Researcher: I'd like to learn what makes a nanobody better against the Xre family transcriptional regulator from Monoglobus pectinilyticus, starting from the two chains below.
Target (possibly one domain of the protein): MINKNNQQIIKTVLSEILLSKRKEYKLTQEAMAHKCHITCRSYVNLENAVSIPSTPTFINILIICDIDPGEFIKKLKNAGDYT
Starting nanobody: QVQLVESGGGLVQAGGSLKVSCAASGRTFRPYIMAWFRQAPGKEREFVSGIRLIGLAEYADSVKGRFTISRDNTKNTVSLQMDSLKPEDTAVYYCAATNNAGIRDYRPEDFYYWGQGTQVTVSS
Residues are numbered sequentially along each chain as shown, not by an antibody scheme. Where does the nanobody sit?

Modeller: Mostly on target helices. CDR1 and CDR2 lie over Q8, T12, V13, E16, I17, L19, S20, K23, K75 and A79, while CDR3 reaches R22, E47 and N48. The site mixes greasy patches with charges of both signs. Every structure here is computed, and so is every binding effect we discuss; nothing has been measured.

Researcher: Start with E58G, in CDR2. How does binding shift, if at all, with this variant?

Modeller: It is predicted to shift downward, so the parent sequence stays as it is. E58 forms a salt bridge with the target's K23. Glycine has no side chain to replace it, which is the likely reason for the drop. The model also has no clear placement for the variant.

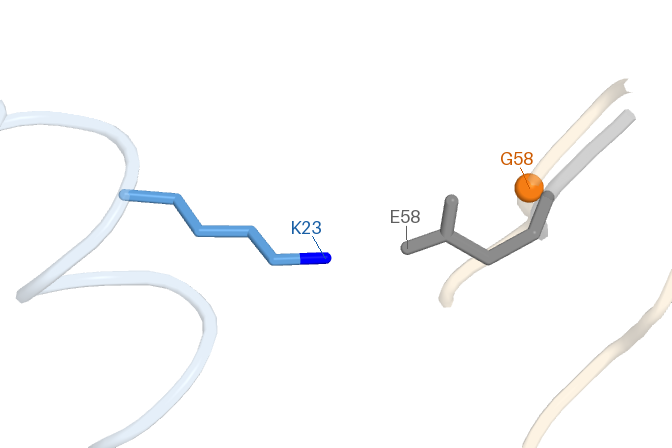
Close-up of E58G near the target's K23, with the old side chain in gray, the new one in orange and target residues in blue. Here and below, any dashes link polar atoms that lie close in one sampled model; the text goes by what most predictions agree on, which may be fewer bonds.

Researcher: Next is A101Y, in CDR3. Is it a neutral change as far as binding goes?

Modeller: No, it's predicted to be beneficial, and by a large margin. A101 makes only slight contact with the target's N48 and A49, whereas Y101 packs against T12 and A49. A large aromatic ring probably fills space that alanine leaves open. The nanobody also resettles: P31 now packs on Q8 and T12, and R104 on E47, while R30 loses its contacts with A79 and Y32 its packing on Q8. Y101 joins the parent sequence.

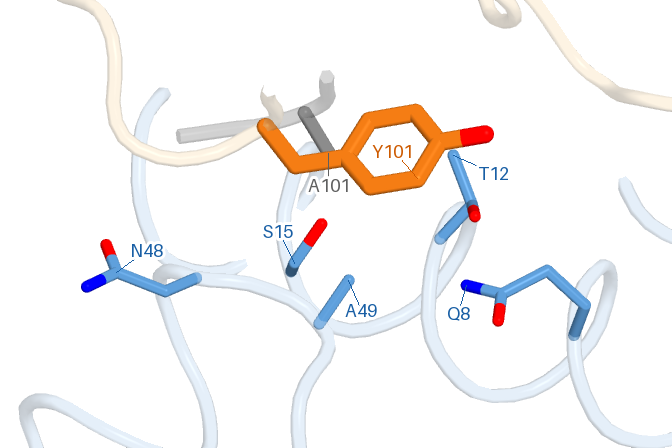
Close-up of A101Y with the target's Q8, T12, S15, N48 and A49.

Researcher: Now L56F in CDR2, with Y101W and G102F in CDR3. Tell me plainly whether this variant helps or harms binding.

Modeller: Harms, and heavily, according to the prediction. The parent sequence is kept. In it, L56 packs on the target's E16 and S20, Y101 on T12 and A49, and G102 lies close to N48. The model can't place the variant reliably, so its new contacts are unknown. Three larger side chains may simply be too much bulk, but the trial can't say which one matters.

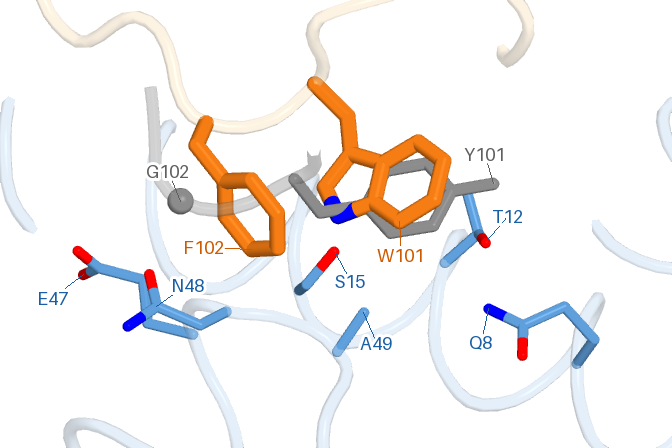
Close-up of Y101W and G102F with the target's Q8, T12, S15, E47, N48 and A49.

Researcher: Three CDR2 changes together: R52N, L53V and E58R. What's your best estimate: does this variant strengthen, weaken or preserve binding?

Modeller: Weakens it, by this estimate, and by a lot. The parent sequence stands. There, R52 packs on the target's E16 and L19, L53 packs on T12 and A79 and makes a backbone H-bond to E16, and E58 pairs with K23. R58 would bring a positive charge towards the positive K23, a plausible source of trouble. The other two changes may contribute, and no dependable placement emerges to separate them.

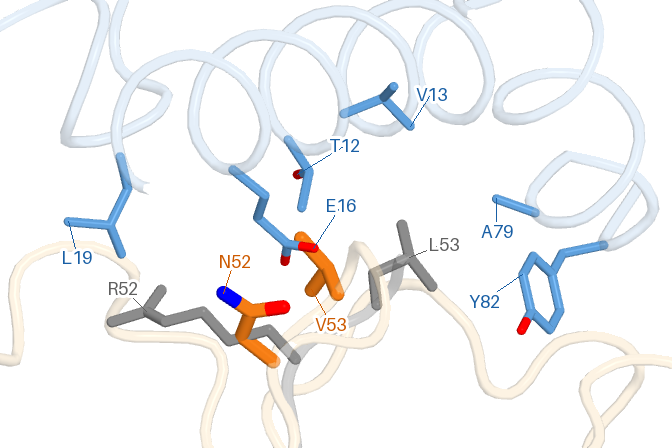
Close-up of L53V and R52N, with the variant laid onto the earlier design's pose, near the target's T12, V13, E16, L19, A79 and Y82.

Researcher: Consider Y32P in CDR1, with Y101A and Y112D in CDR3. How does binding shift, if at all?

Modeller: Downward, the prediction says, so none of these is carried forward. Y101A restores the starting residue, and the packing on the target's T12 and A49 shrinks to light contact with S15, E47, N48 and A49. Alanine is probably too small here, in line with the A101Y result. Y32 and Y112 have no steady contact in the parent sequence; P32 only grazes T12 and E16, and D112 touches nothing. P31 also loses Q8 and T12, though R30 regains an H-bond to the backbone of A79. The shares of Y32P and Y112D remain unknown.

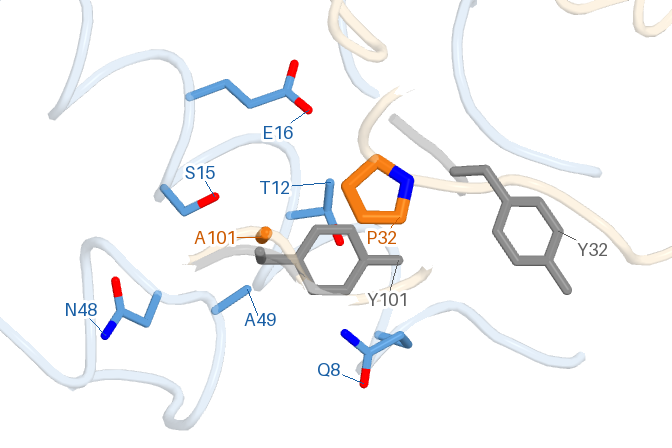
Close-up of Y101A and Y32P with the target's Q8, T12, S15, E16, N48 and A49.

Researcher: F29Y in CDR1, L53M in CDR2 and Y101F in CDR3. Is that a neutral set as far as binding goes?

Modeller: No, it's predicted to be detrimental, strongly so, and the parent sequence is unchanged. F29 has no steady target contact there, L53 packs on T12 and A79 with its backbone bonded to E16, and Y101 packs on T12 and A49. Y101F removes only a hydroxyl, so that polar group may matter. With two other changes present and no firm placement, that stays a guess.

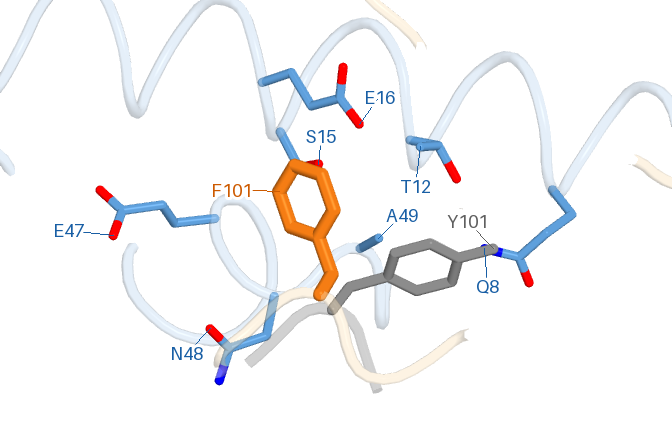
Close-up of Y101F, with the variant laid onto the earlier design's pose, near the target's Q8, T12, S15, E16, E47, N48 and A49.

Researcher: F29N and P31E in CDR1, plus L53F in CDR2. Does this variant help or harm the nanobody's binding?

Modeller: Harms, with a large predicted loss; the parent sequence stays. P31 packs on the target's Q8 and T12, and L53 on T12 and A79. P31E puts a negative charge where an uncharged ring was packing, which is a reasonable suspect. L53F and F29N can't be cleared or blamed, because the model finds no convincing way to seat the variant.

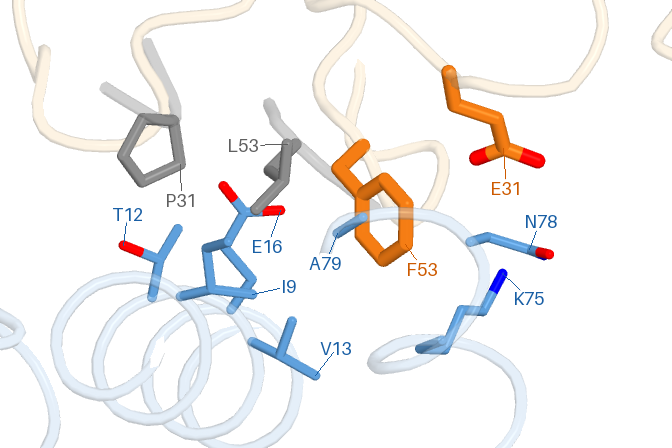
Close-up of L53F and P31E with the target's I9, T12, V13, E16, K75, N78 and A79.

Researcher: R52Y and L53T in CDR2, with R104S in CDR3. Would you estimate that this strengthens, weakens or preserves binding?

Modeller: Weakens it considerably, by this estimate, so the parent sequence is retained. R104 is a busy residue: it forms a salt bridge with the target's E47, H-bonds to E47's backbone and to N48, and packs on L19, despite a like charge nearby at R22. Serine is short and uncharged, so it can't replace that salt bridge. R52 and L53 lose their known contacts too, and the variant's own interface is unresolved, so the blame can't be divided.

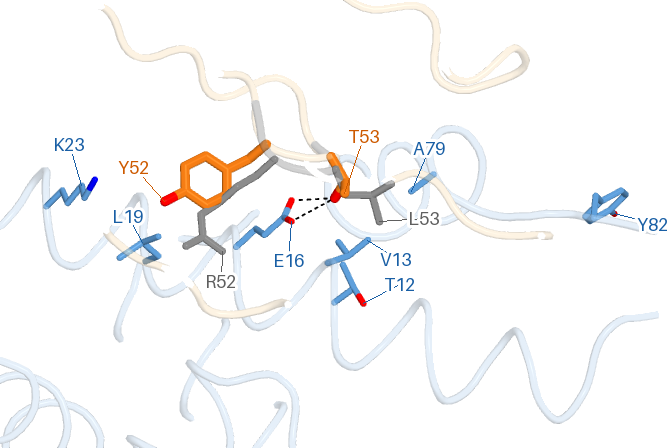
Close-up of L53T and R52Y with the target's T12, V13, E16, L19, K23, A79 and Y82.

Researcher: A single change in CDR1: P31L. How does binding shift, if at all?

Modeller: Sharply downward in the prediction, and the parent sequence keeps P31. That proline packs on the target's Q8 and T12. Leucine is also greasy, so the contacts don't explain the size of the fall, and the model offers no trustworthy position for the variant.

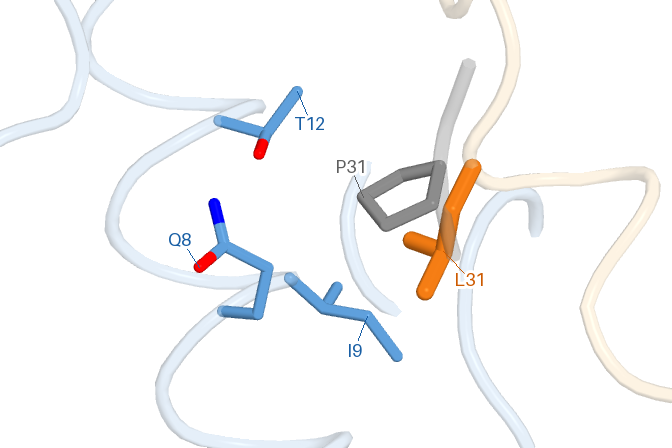
Close-up of P31L with the target's Q8, I9 and T12.

Researcher: F29H in CDR1, with L53F and E58D in CDR2. Is this neutral for binding?

Modeller: No, it's detrimental, by a large predicted margin. The parent sequence remains. D58 keeps the negative charge but loses steady contact with K23, probably because its side chain is shorter. F53 keeps A79 and the backbone H-bond to E16, trading T12 for V13. H29 only grazes I9 and A79. Elsewhere, L56 gains L19, while P31 loses Q8 and R104 loses its packing and backbone H-bond at E47. No single change can be held responsible.

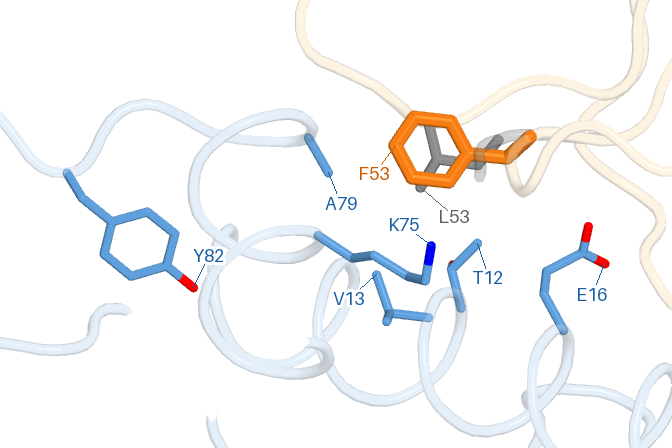
Close-up of L53F with the target's T12, V13, E16, K75, A79 and Y82.

Researcher: P31L in CDR1, together with L53F and I54L in CDR2. Helps or harms?

Modeller: Helps, plainly though not hugely, in the prediction. L31 packs on the target's Q8 and I9, where P31 had Q8 and T12. F53 packs on V13 and A79 and keeps its backbone H-bond to E16. L54 holds all of I54's contacts: V13, E16, I17, K75 and a backbone H-bond to E16. The backbones of G55 and L56 now bond to E16 as well, and L56 swaps S20 for L19, although R104 loses its H-bond to E47's backbone. Greasy side chains facing I9 and V13 probably suit the site. The gain belongs to the trio, since P31L alone is predicted to do badly. All three changes enter the parent sequence.

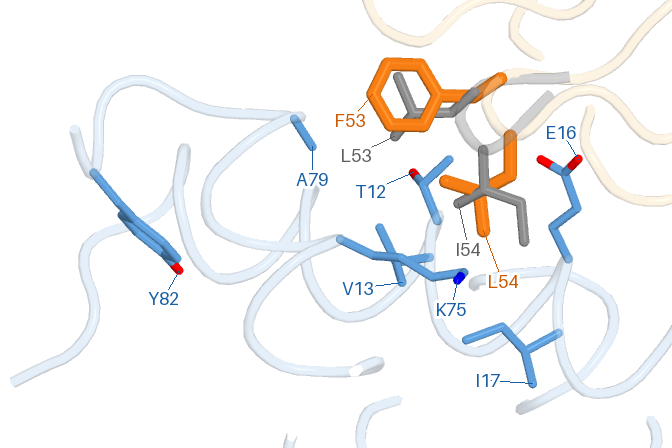
Close-up of I54L and L53F with the target's T12, V13, E16, I17, K75, A79 and Y82.

Researcher: F53Y and G55V in CDR2, plus Y101N in CDR3. Does this strengthen, weaken or preserve binding?

Modeller: Weakens it greatly, by this estimate, and the parent sequence holds. Y53 keeps F53's contacts and adds side-chain H-bonds to the backbones of N78 and A79. Against that, V55 loses the backbone H-bond to E16, L56 loses its own as well as its packing on K23, and N101 packs on A49 but no longer on T12. The losses probably outweigh the new H-bonds, though the three changes can't be separated.

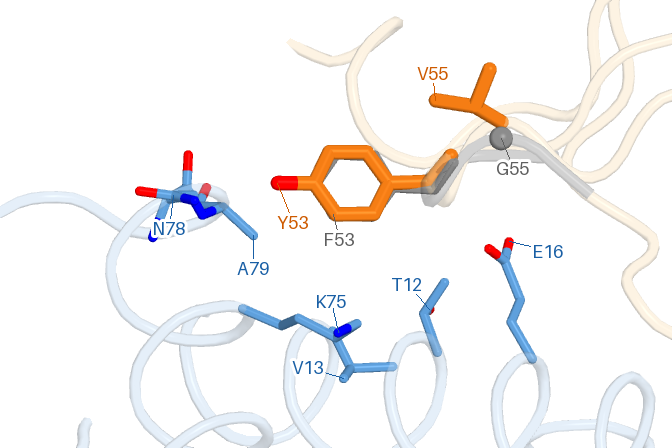
Close-up of F53Y and G55V with the target's T12, V13, E16, K75, N78 and A79.

Researcher: One change in CDR2, R52F. How does binding shift, if at all?

Modeller: It shifts downward, by prediction, so R52 stays in the parent sequence. Yet F52 packs on the same target residues as R52, E16 and L19. L31 gains T12 and L54 loses I17. Those small exchanges don't really explain the result.

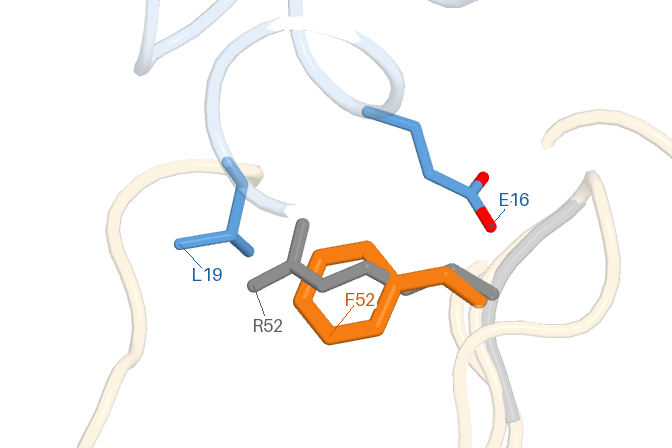
Close-up of R52F with the target's E16 and L19.

Researcher: N99F, in CDR3. Is it a neutral change?

Modeller: No, it's predicted to be strongly detrimental, and N99 is kept. Neither N99 nor F99 has steady contact with the target. The differences are elsewhere: L31 loses Q8, L54 loses I17 and R104 loses its packing on E47. Any effect must be indirect, and the contacts don't show how it arises.

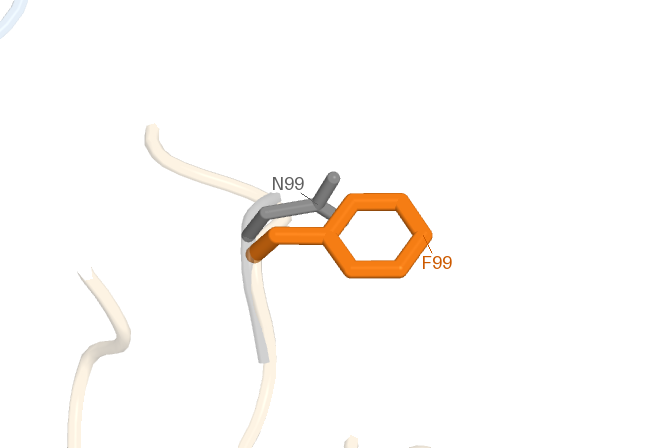
Close-up of N99F; no target residue is close enough to be drawn.

Researcher: R30S and L31Y in CDR1, with L54N in CDR2. Does the variant help or harm binding?

Modeller: Harms, and severely, on the model's reckoning. The parent sequence is untouched. In it, R30 H-bonds to the backbone of the target's A79, L31 packs on Q8 and I9, and L54 packs on V13, E16, I17 and K75. L54N puts a polar group beside V13 and I17, a likely mismatch. It isn't isolated, and the variant's placement is too uncertain to read.

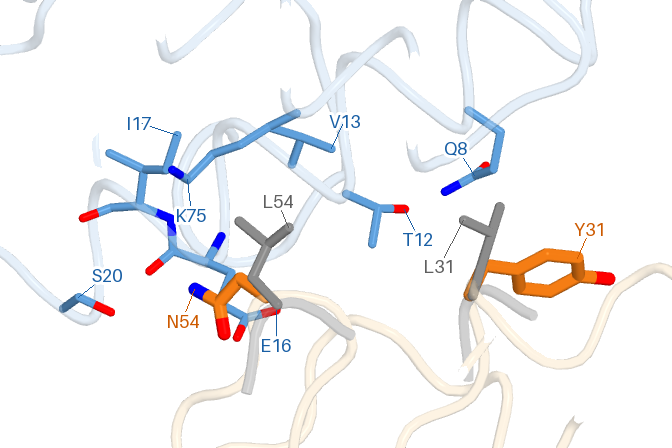
Close-up of L31Y and L54N, with the variant laid onto the earlier design's pose, near the target's Q8, T12, V13, E16, I17, S20 and K75.

Researcher: R27K and L31V in CDR1, and F53I in CDR2. Strengthens, weakens or preserves?

Modeller: Weakens, by this estimate, and by a wide margin; nothing is carried forward. R27 forms a salt bridge with the target's D81, and lysine keeps the positive charge. F53I removes an aromatic ring that packs on V13 and A79, and L31V trims a side chain that packs on Q8 and I9. Lost greasy surface is a fair inference, but the model gives no clear interface to test it.

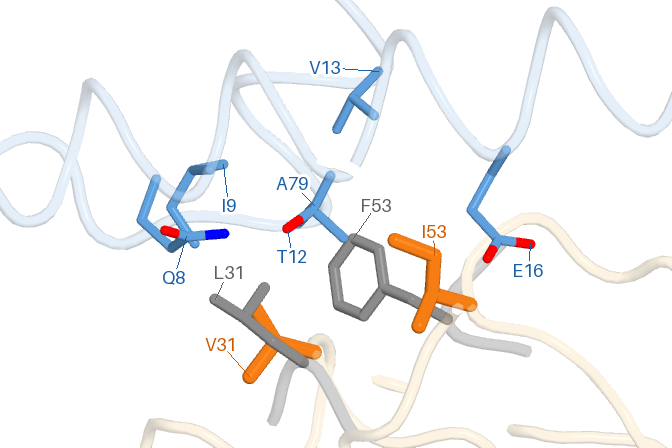
Close-up of F53I and L31V with the target's Q8, I9, T12, V13, E16 and A79.

Researcher: F53L in CDR2, with G102P and R104Y in CDR3. How does binding shift?

Modeller: Far downward, as predicted, leaving the parent sequence in place. R104Y removes the positive charge that pairs with the target's E47, probably a real cost. F53L gives up the ring over V13 and A79, and G102P alters a residue close to N48. Their shares can't be told apart, and the variant has no settled placement.

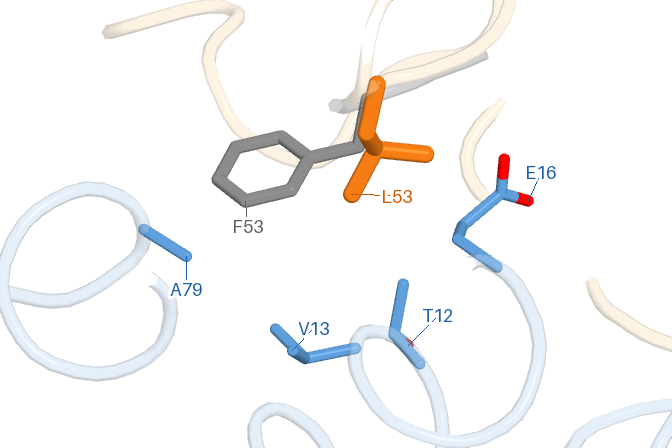
Close-up of F53L with the target's T12, V13, E16 and A79.

Researcher: R27M and L31F in CDR1, plus L54N in CDR2. Neutral for binding?

Modeller: No, detrimental, with another large predicted loss, so the parent sequence stays. R27M removes the charge that pairs with D81, and L54N again sets a polar group among V13 and I17. L31F enlarges the residue over Q8 and I9. The polar mismatch at 54 is a reasonable suspicion, but only that, since the model can't position this variant with confidence.

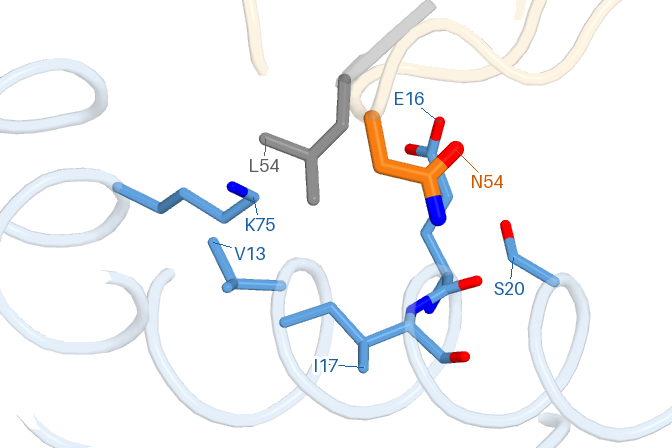
Close-up of L54N, with the variant laid onto the earlier design's pose, near the target's V13, E16, I17, S20 and K75.

Researcher: F29Y in CDR1, R52F in CDR2 and N99F in CDR3. Helps or harms?

Modeller: Helps, plainly, in the prediction, and all three changes are carried forward. F29 has no steady target contact, whereas Y29 packs on N5, Q8 and T83. F52 still packs on E16 and L19, and F99 still touches nothing. R30 gains a backbone-to-backbone H-bond with Y82, and L31 gains T12 and A79 while losing Q8. R52F and N99F are each predicted to hurt alone, so the new contacts of Y29 may be what tips the balance. F29Y isn't tested alone, so that remains an inference.

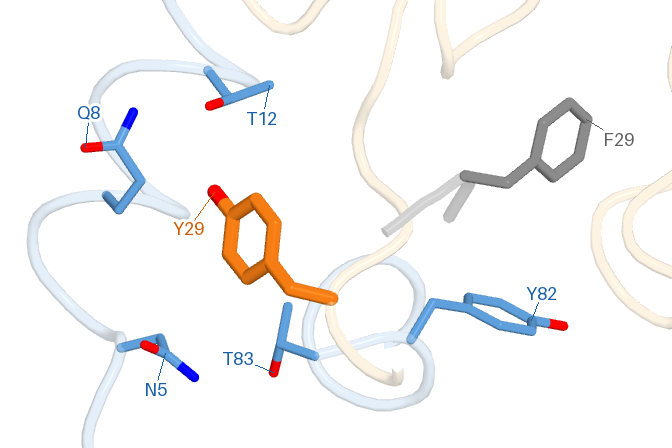
Close-up of F29Y, with the old binder laid onto the new pose, near the target's N5, Q8, T12, Y82 and T83.

Researcher: That was the last variant, so the parent sequence is now the overall best.
Final nanobody: QVQLVESGGGLVQAGGSLKVSCAASGRTYRLYIMAWFRQAPGKEREFVSGIFFLGLAEYADSVKGRFTISRDNTKNTVSLQMDSLKPEDTAVYYCAATFNYGIRDYRPEDFYYWGQGTQVTVSS
How does it compare with the start, and what does this target want from a binder?

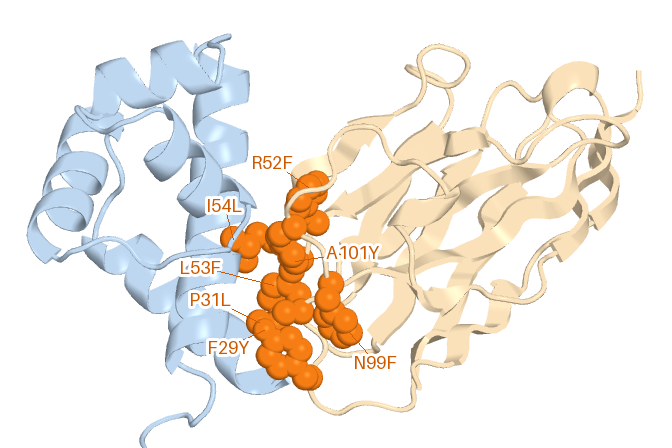
The whole final complex, with the target in pale blue, the binder in pale orange and the side chains that differ from the start as orange spheres.

Modeller: It is predicted to bind far better than the start, carrying F29Y, P31L, R52F, L53F, I54L, N99F and A101Y.

The clearest lesson is at 101. The predictions favor a tyrosine there, packing on the target's T12 and A49. Alanine is worse, and tryptophan, phenylalanine and asparagine all appear in losing sets.

At 58, they favor glutamate, long enough to pair with K23. Glycine alone loses, and the sets with arginine or aspartate lose too. At 104, keep arginine for E47 and N48; serine and tyrosine appear only in losing combinations.

In CDR2, the favored pattern is greasy side chains at 53 and 54, over V13, A79 and Y82, with the backbone from 53 to 56 bonding to E16. Avoid asparagine at 54, and be wary of valine at 55, though neither is tested alone.

In CDR1, leucine at 31 and tyrosine at 29 extend the contact to I9, N5 and T83. Both depend on context: P31L fails alone, and F29Y also sits in a losing set. Phenylalanine at 52 and 99 likewise wins only in company, so neither is a general rule.